Q: What surface of the target does the binder cover?

A: The target is an AAA+ ATPase domain-containing protein from Ignavibacteria, possibly just one domain of it. The covered surface spans strands, loops and helices, mixing hydrophobic side chains with many lysines. A 65-residue minibinder lies across it, mainly through its third helix. All structures and binding effects here are computed, not measured.

Q: These are the starting sequences.

Target: MKKLLLYTGPVKSGKSSRLLSFVQNKKDIGGILSIVIDKKKYLYNISSGEKRLLEAEPGDSEMEIINVGSFTFKKKVFEWGNEVLKKAAQKKYSYLIIDEIGPLELAGEGLSPAANEIIRNFSNNAQQIIVVVRESLLNKFLDHFKIDNSKTEYFSTDT

Binder: QTLLERYLERLKEAAEQEDPEKMEELLAEFEAAVEAEVSDKEERERLVDEFEYNMEIYYEKYILN

Backbone model:
């Protein structure tokens, strides 16, 4: 009985910072983190340590970006994040972390293509799948993916 | 300028001033404004979800480190 692992919490919880600390010395974890470095948001490949600046830069065209309120993100960095997830899902990690499923992903953007496939097939994946979801979005997340709450379990970095 | 855009500008200012109490006040004000001004329930939820998404990033940038 494989369960989907949920890493959740309120806006203030610092989920991504805690996850970054958690993965630092572990080689059996793959996936993507969304982290902030020097006030800039990045996608971070857990297994390689490679990171890409997610926030748009001067010269990016409207076709190369996606807006979410005050923030503008690079579509190509999300494409890279999707490629990282697809490759990580084919490897022998104990855990695969998807940080995060937010409003973009629920609308079919961001990490959604690769994340959707991994999440919808979590019971068939050899890896334990950890999904980061803001607490206020949890019900929408479960409804969007048609996941019975009995098939989920909360994840804690203390374990 | 939309309702969301006006409140997000105030949120950015509060975050840059490192004032998490004001950020929480702005969320409550925005929720009340959305309830008063937006009749469609799904649109109200979408707007609050987007505001909270931005608030989470501002917390990460200015409040949590």
């Amino acid at each position: 009985m494989k369960k989907l692992l949920l890493y959740t919490g309120p806006v203030k919880s610092g989920k991504s910072s805690r996850l970054l600390s958690f993965v630092q010395n572990k080689k059996d974890i793959g996936g993507i983190l969304s982290i902030v470095i020097d006030k800039k948001k990045y996608l971070y490949n857990i297994s390689s340590g490679e990171k890409r600046l997610l926030e748009a830069e001067p010269g990016d065209s409207e076709m190369e970006i996606i807006n979410v309120g005050s923030f503008t993100f690079k579509k190509k960095v999300f494409e890279w994040g999707n490629e990282v997830l697809k490759k990580a899902a084919q490897k022998k990690y104990s855990y695969l972390i998807i940080d995060e499923i937010g409003p973009l992903e629920l609308a079919g953007e961001g990490l959604s293509p690769a994340a959707n496939e991994i999440i919808r097939n979590f019971s068939n994946n050899a890896q334990q799948i950890i999904v980061v979801v803001r607490e206020s979005l949890l019900n929408k997340f479960l409804d969007h993916f048609k996941i019975d709450n009995s098939k989920t379990e909360y994840f804690s970095t203390d374990t | 300028q939309t309702l969301l855009e006006r409140y997000l500008e105030r949120l950015k200012e509060a975050a840059e001033q490192e004032d998490p109490e004001k950020m929480e006040e702005l969320l409550a004000e925005f929720e009340a404004a959305v309830e008063a001004e937006v009749s469609d329930k799904e649109e109200r939820e979408r707007l609050v979800d987007e505001f909270e998404y931005n608030m989470e990033i501002y917390y990460e940038k200015y409040i949590l480190n």

Each candidate mutates the incumbent, the best binder so far. What does L8R+E24D+E60D do?

A: It is predicted to be tolerated, so the starting design stays. In helix 1, R8 rests on target G69 as leucine did. In helix 2, D24 gains a salt bridge to target K12, while in helix 3, D60 still touches target V36 but loses its bridge to K41. These changes may offset each other.

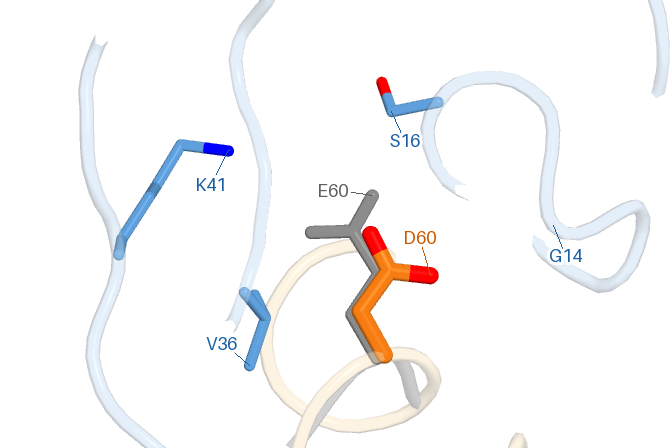
E60D near target V36 and K41, with the old side chain gray, the new one orange and target residues blue. The close-ups each come from a single predicted structure, whose polar contacts are dashed; the text counts only contacts that most of the models share.

Q: What about I57E+Y58F, both in helix 3?

A: A large predicted loss. I57 lay against target K41 and F71. Glutamate forms salt bridges with target K41 and R134 but comes close to the like-charged E100. F58 keeps its packing and loses the hydrogen bond to target S70. Placing a charge where a hydrophobic group sat may be costly, though the mutations are not separated.

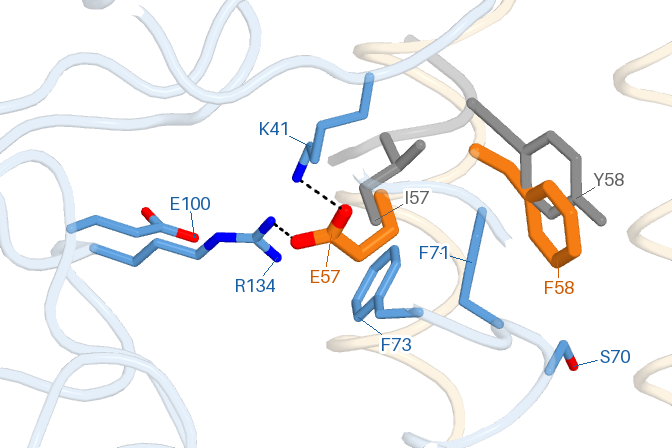
I57E+Y58F with target K41, S70, F71, E100 and R134.

Q: And E45Q+E50G+L64E?

A: The calculation disfavors it. In helix 3, Q45 loses the salt bridge to target K140, and G50 gives up glutamate's packing and backbone hydrogen bond at target G69. Glycine also tends to weaken helices. In the binder's tail, E64 adds a hydrogen bond to the target G14 backbone, apparently too little to compensate.

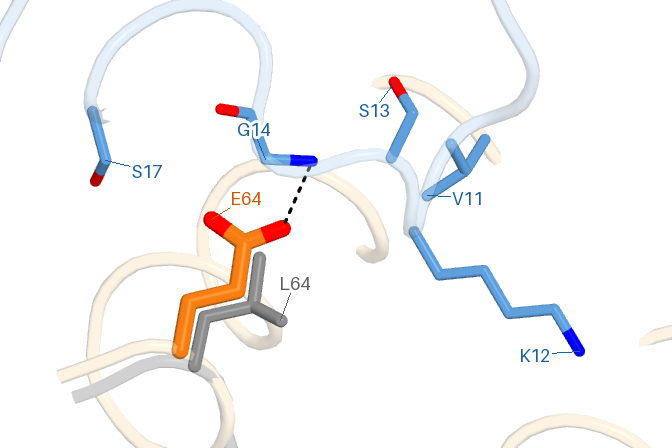
L64E beside target K12, S13 and G14.

Q: How does N54D+Y62I fare?

A: It is predicted to destabilize the complex greatly. N54, midway along helix 3, hydrogen-bonded to the backbone of target V68 and S70. Aspartate bonds only with S70, perhaps because it lacks asparagine's donor group. Near the helix end, I62 loses tyrosine's contact with target K39. Either change could be responsible.

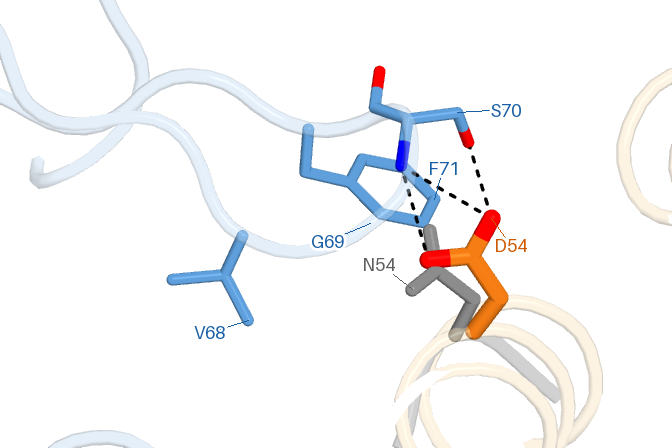
N54D with target V68, G69, S70 and F71.

Q: What happens with E45Q+E50S+E60I?

A: The predicted loss is large, and the binder cannot be placed reliably, so its new contacts are unknown. The three glutamates had supplied salt bridges to target K140 and K41 and a hydrogen bond to G69. Removing so much negative charge opposite a lysine-rich surface is a plausible cause.

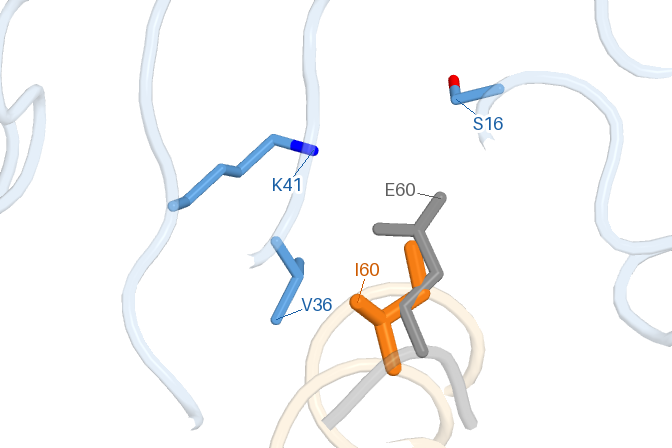
E60I laid onto the earlier design's pose, near target S16, V36 and K41.

Q: What comes of M55T+Y58W+N65Q?

A: This is predicted to boost binding, and it becomes the incumbent. In helix 3, T55 touches target V11 as methionine did. W58 gives up tyrosine's contacts with target S70 but stays on F71, where its broader ring may pack better. Terminal residue 65 makes no lasting contact either way. The contacts alone do not explain the gain.

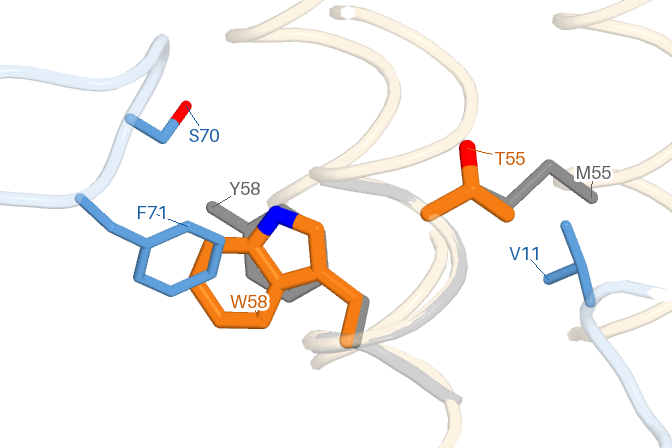
Y58W+M55T with target V11, S70 and F71.

Q: On that background, what does E50I+Y53F do?

A: It brings a predicted gain, and both mutations carry forward. I50 trades a hydrogen bond to the target G69 backbone for hydrophobic contact with V68. One helical turn along, F53 sits against target V68, F73 and P103, as tyrosine did. Together they present a less polar face, which probably suits this hydrophobic patch.

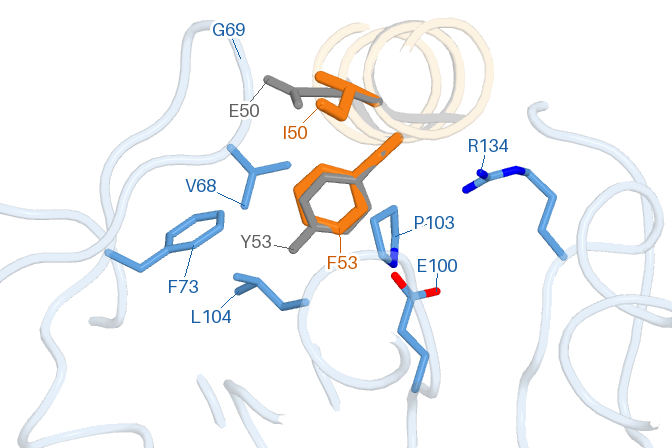
Y53F+E50I with target V68, G69, F73 and P103.

Q: How about E24D+E52N?

A: The calculation sees essentially no change, and the incumbent stands. D24 preserves the salt bridge that E24 now makes with target K12. In helix 3, N52 still touches target R134 but loses the salt bridge to it and the hydrogen bond to S136, suggesting that both are dispensable.

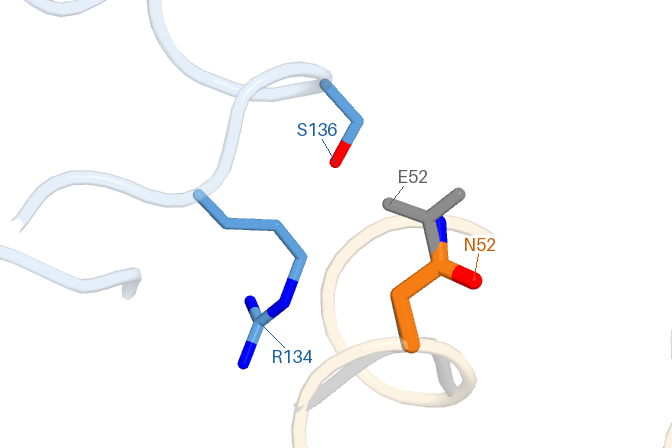
E52N with target R134 and S136.

Q: And E18R+L47Q+Y59M?

A: It is predicted to be tolerated, without displacing the incumbent. R18, in a binder loop, brings a positive charge near target K39, where glutamate had no stable contact. In helix 3, position 47 stays off the target, and M59 lies against target K12 as tyrosine did, so a ring seems unnecessary there.

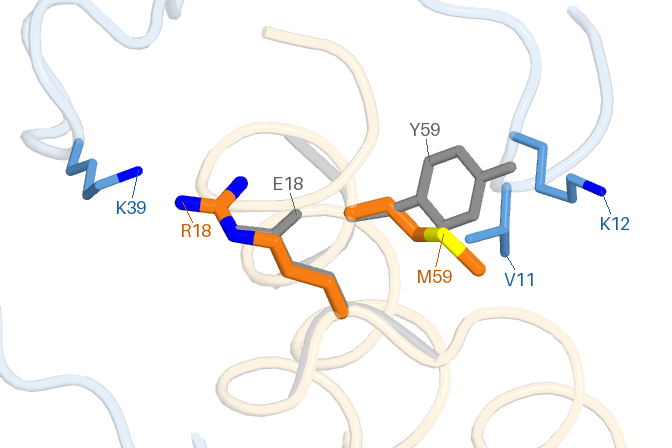
Y59M+E18R with target V11, K12 and K39.

Q: What is the result of D49N+F53Y+Y59F, all in helix 3?

A: Neither a gain nor a loss is predicted, so nothing carries forward. N49 loses the salt bridge to target K140 but still hydrogen-bonds to R134 and touches L137, adding P103. Positions 53 and 59 keep their partners. Restoring the hydroxyl at 53 shows no net cost, which hints that I50 mattered more in the earlier gain.

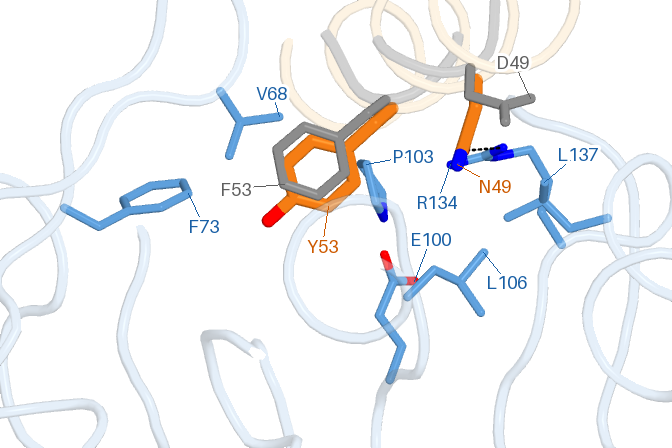
F53Y+D49N with target V68, F73, P103, R134 and L137.

Q: What about D49F+I57R+K61Y?

A: It is predicted to be severely damaging. F49 abandons target R134, L137 and K140 for P103, L104 and A107. R57 pairs with target E100 but approaches the positive K41 and R134. Late in helix 3, Y61 loses lysine's bond to the target K39 backbone, and its salt bridge to target E55 becomes a hydrogen bond. The blame cannot be divided, but either charge at 57 meets a like-charged neighbor.

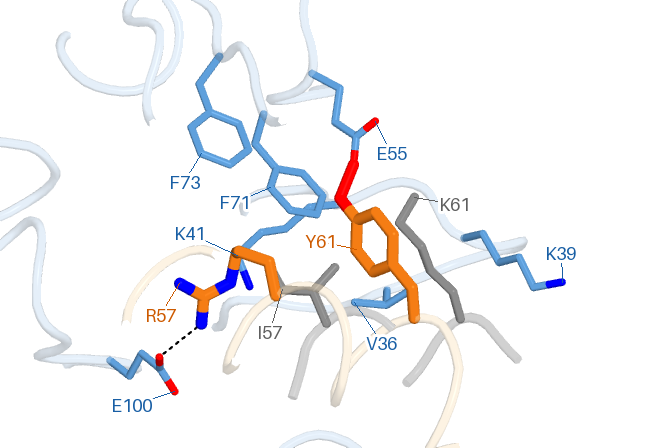
K61Y+I57R with target K39, K41, E55, F71 and E100.

Q: How does D49N+Y59M compare?

A: Predicted binding is about level, leaving the incumbent in place. N49 retains the backbone hydrogen bond to target R134 and the packing on L137, and M59 stays against target K12. Binder positions 45 and 49 both lose their salt bridges to target K140, so that lysine seems to contribute little.

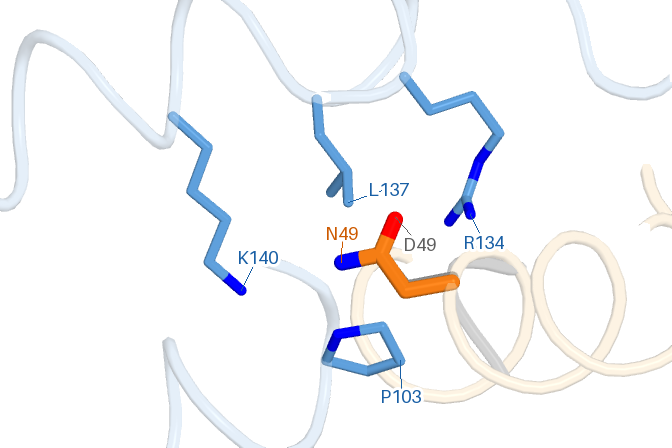
D49N with target P103, R134, L137 and K140.

Q: What does E24D+I50L+W58R give?

A: This candidate is predicted to diminish binding. D24 keeps its bridge to target K12, and L50 still touches target V68, adding G69. R58 hydrogen-bonds to target S70 and remains on F71. The contacts offer no clear cause, though arginine may be a poorer partner for F71 than tryptophan's flat ring system.

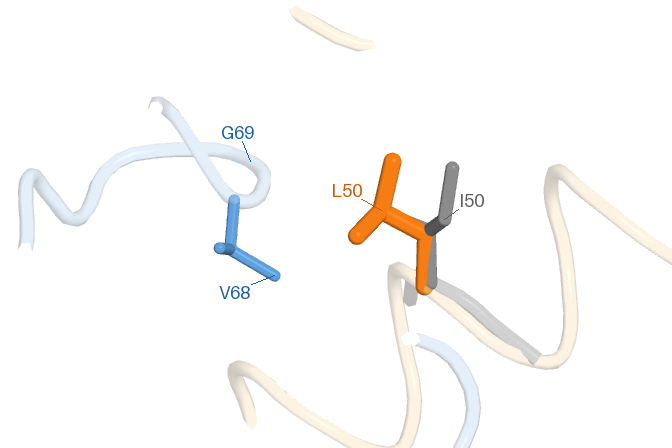
I50L with target V68 and G69.

Q: And E24D+E45D+E52N?

A: The outcome is neutral by calculation, and the incumbent remains. D24 again pairs with target K12. The shorter D45 only grazes target K140, and N52 leaves target R134 and S136 for V11. The charged contacts at binder positions 45 and 52 again look optional.

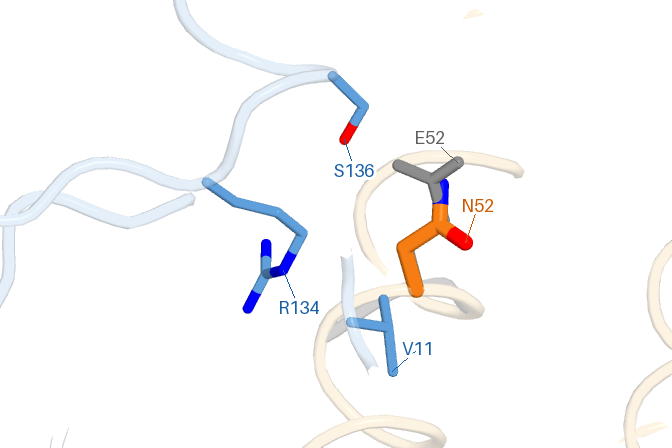
E52N with target V11, R134 and S136.

Q: What happens with W58G+K61F?

A: The calculation strongly disfavors it. Glycine removes the ring that covered target F71 and may loosen the helix. F61 touches target V36, K39, K40 and F71 but cannot reproduce lysine's hydrogen bond to K39 or its salt bridge to target E55. The added packing apparently fails to repay those losses.

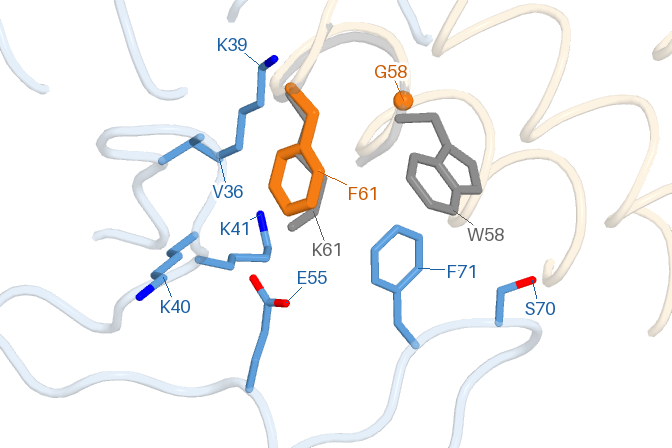
K61F+W58G with target V36, K39, K40, E55 and F71.

Q: How does E24D+F53V fare?

A: It is predicted to be tolerated, with no change of incumbent. D24 holds the bridge to target K12. V53 no longer reaches target F73 but keeps V68 and P103, and binder D49 now touches P103 too. A smaller hydrophobic side chain appears sufficient at 53.

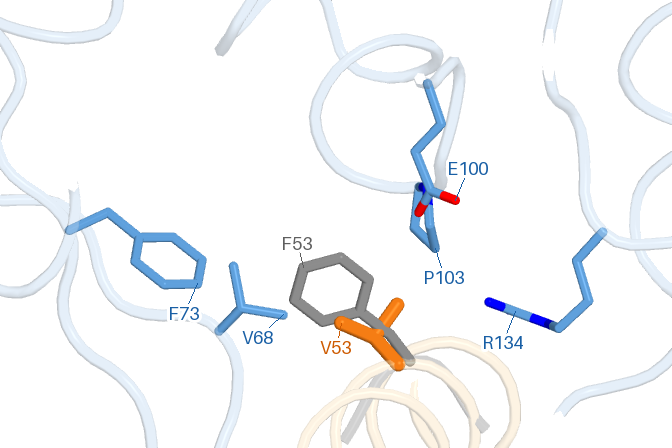
F53V with target V68, F73 and P103.

Q: What about L8N+D49V+N54Q?

A: A predicted loss. N8 shifts from target G69 to S70. V49 packs against target P103 and L137 but loses the polar links to R134 and K140. The longer Q54 keeps the hydrogen bond to the target S70 backbone and loses the one to V68. Aspartate lost that bond too, so asparagine may fit best, though neither replacement appears alone.

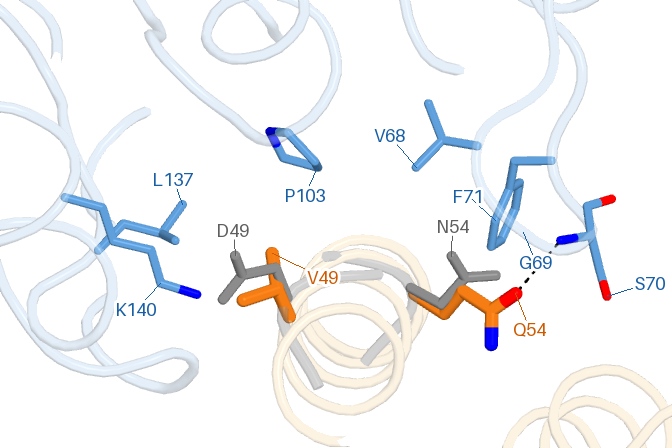
N54Q+D49V with target V68, S70, F71, P103 and L137.

Q: Which design is best overall?

A: The one carrying E50I+Y53F+M55T+Y58W+N65Q. Its predicted gain over the start is large, and its interface is modelled with confidence.

Final binder: QTLLERYLERLKEAAEQEDPEKMEELLAEFEAAVEAEVSDKEERERLVDIFEFNTEIWYEKYILQ

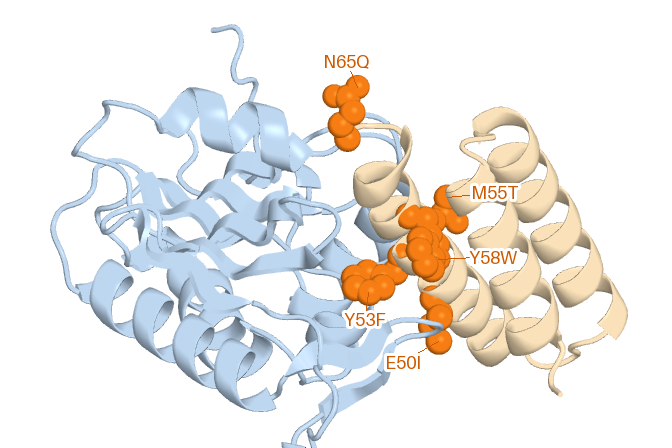
The final complex, with the target pale blue, the binder pale orange and side chains that differ from the start as orange spheres.

Q: What does this target want from a binder?

A: The predictions favor a helix with a hydrophobic center and polar flanks, although grouped mutations leave individual roles uncertain. Binder I50 and a hydrophobic residue at 53, aromatic or valine, cover the patch around target V68 and P103. Binder I57 and W58 cover target F71, while N54 hydrogen-bonds to the backbone of target V68 and S70.

Along the flanks, the favored designs keep aspartate or asparagine at 49 by target R134, an acid at 60, K61 pairing with target K39 and E55, and Y62 against target K39. Binder E56 bridges target K15 and R134, but its importance is untested. Binder positions 24, 45, 52 and 59 accept some substitution.

The calculations argue against either charge at 57, glycine at 50 or 58, arginine at 58, aromatics at 61, hydrophobic residues at 49, replacing N54, and stripping several acidic side chains at once.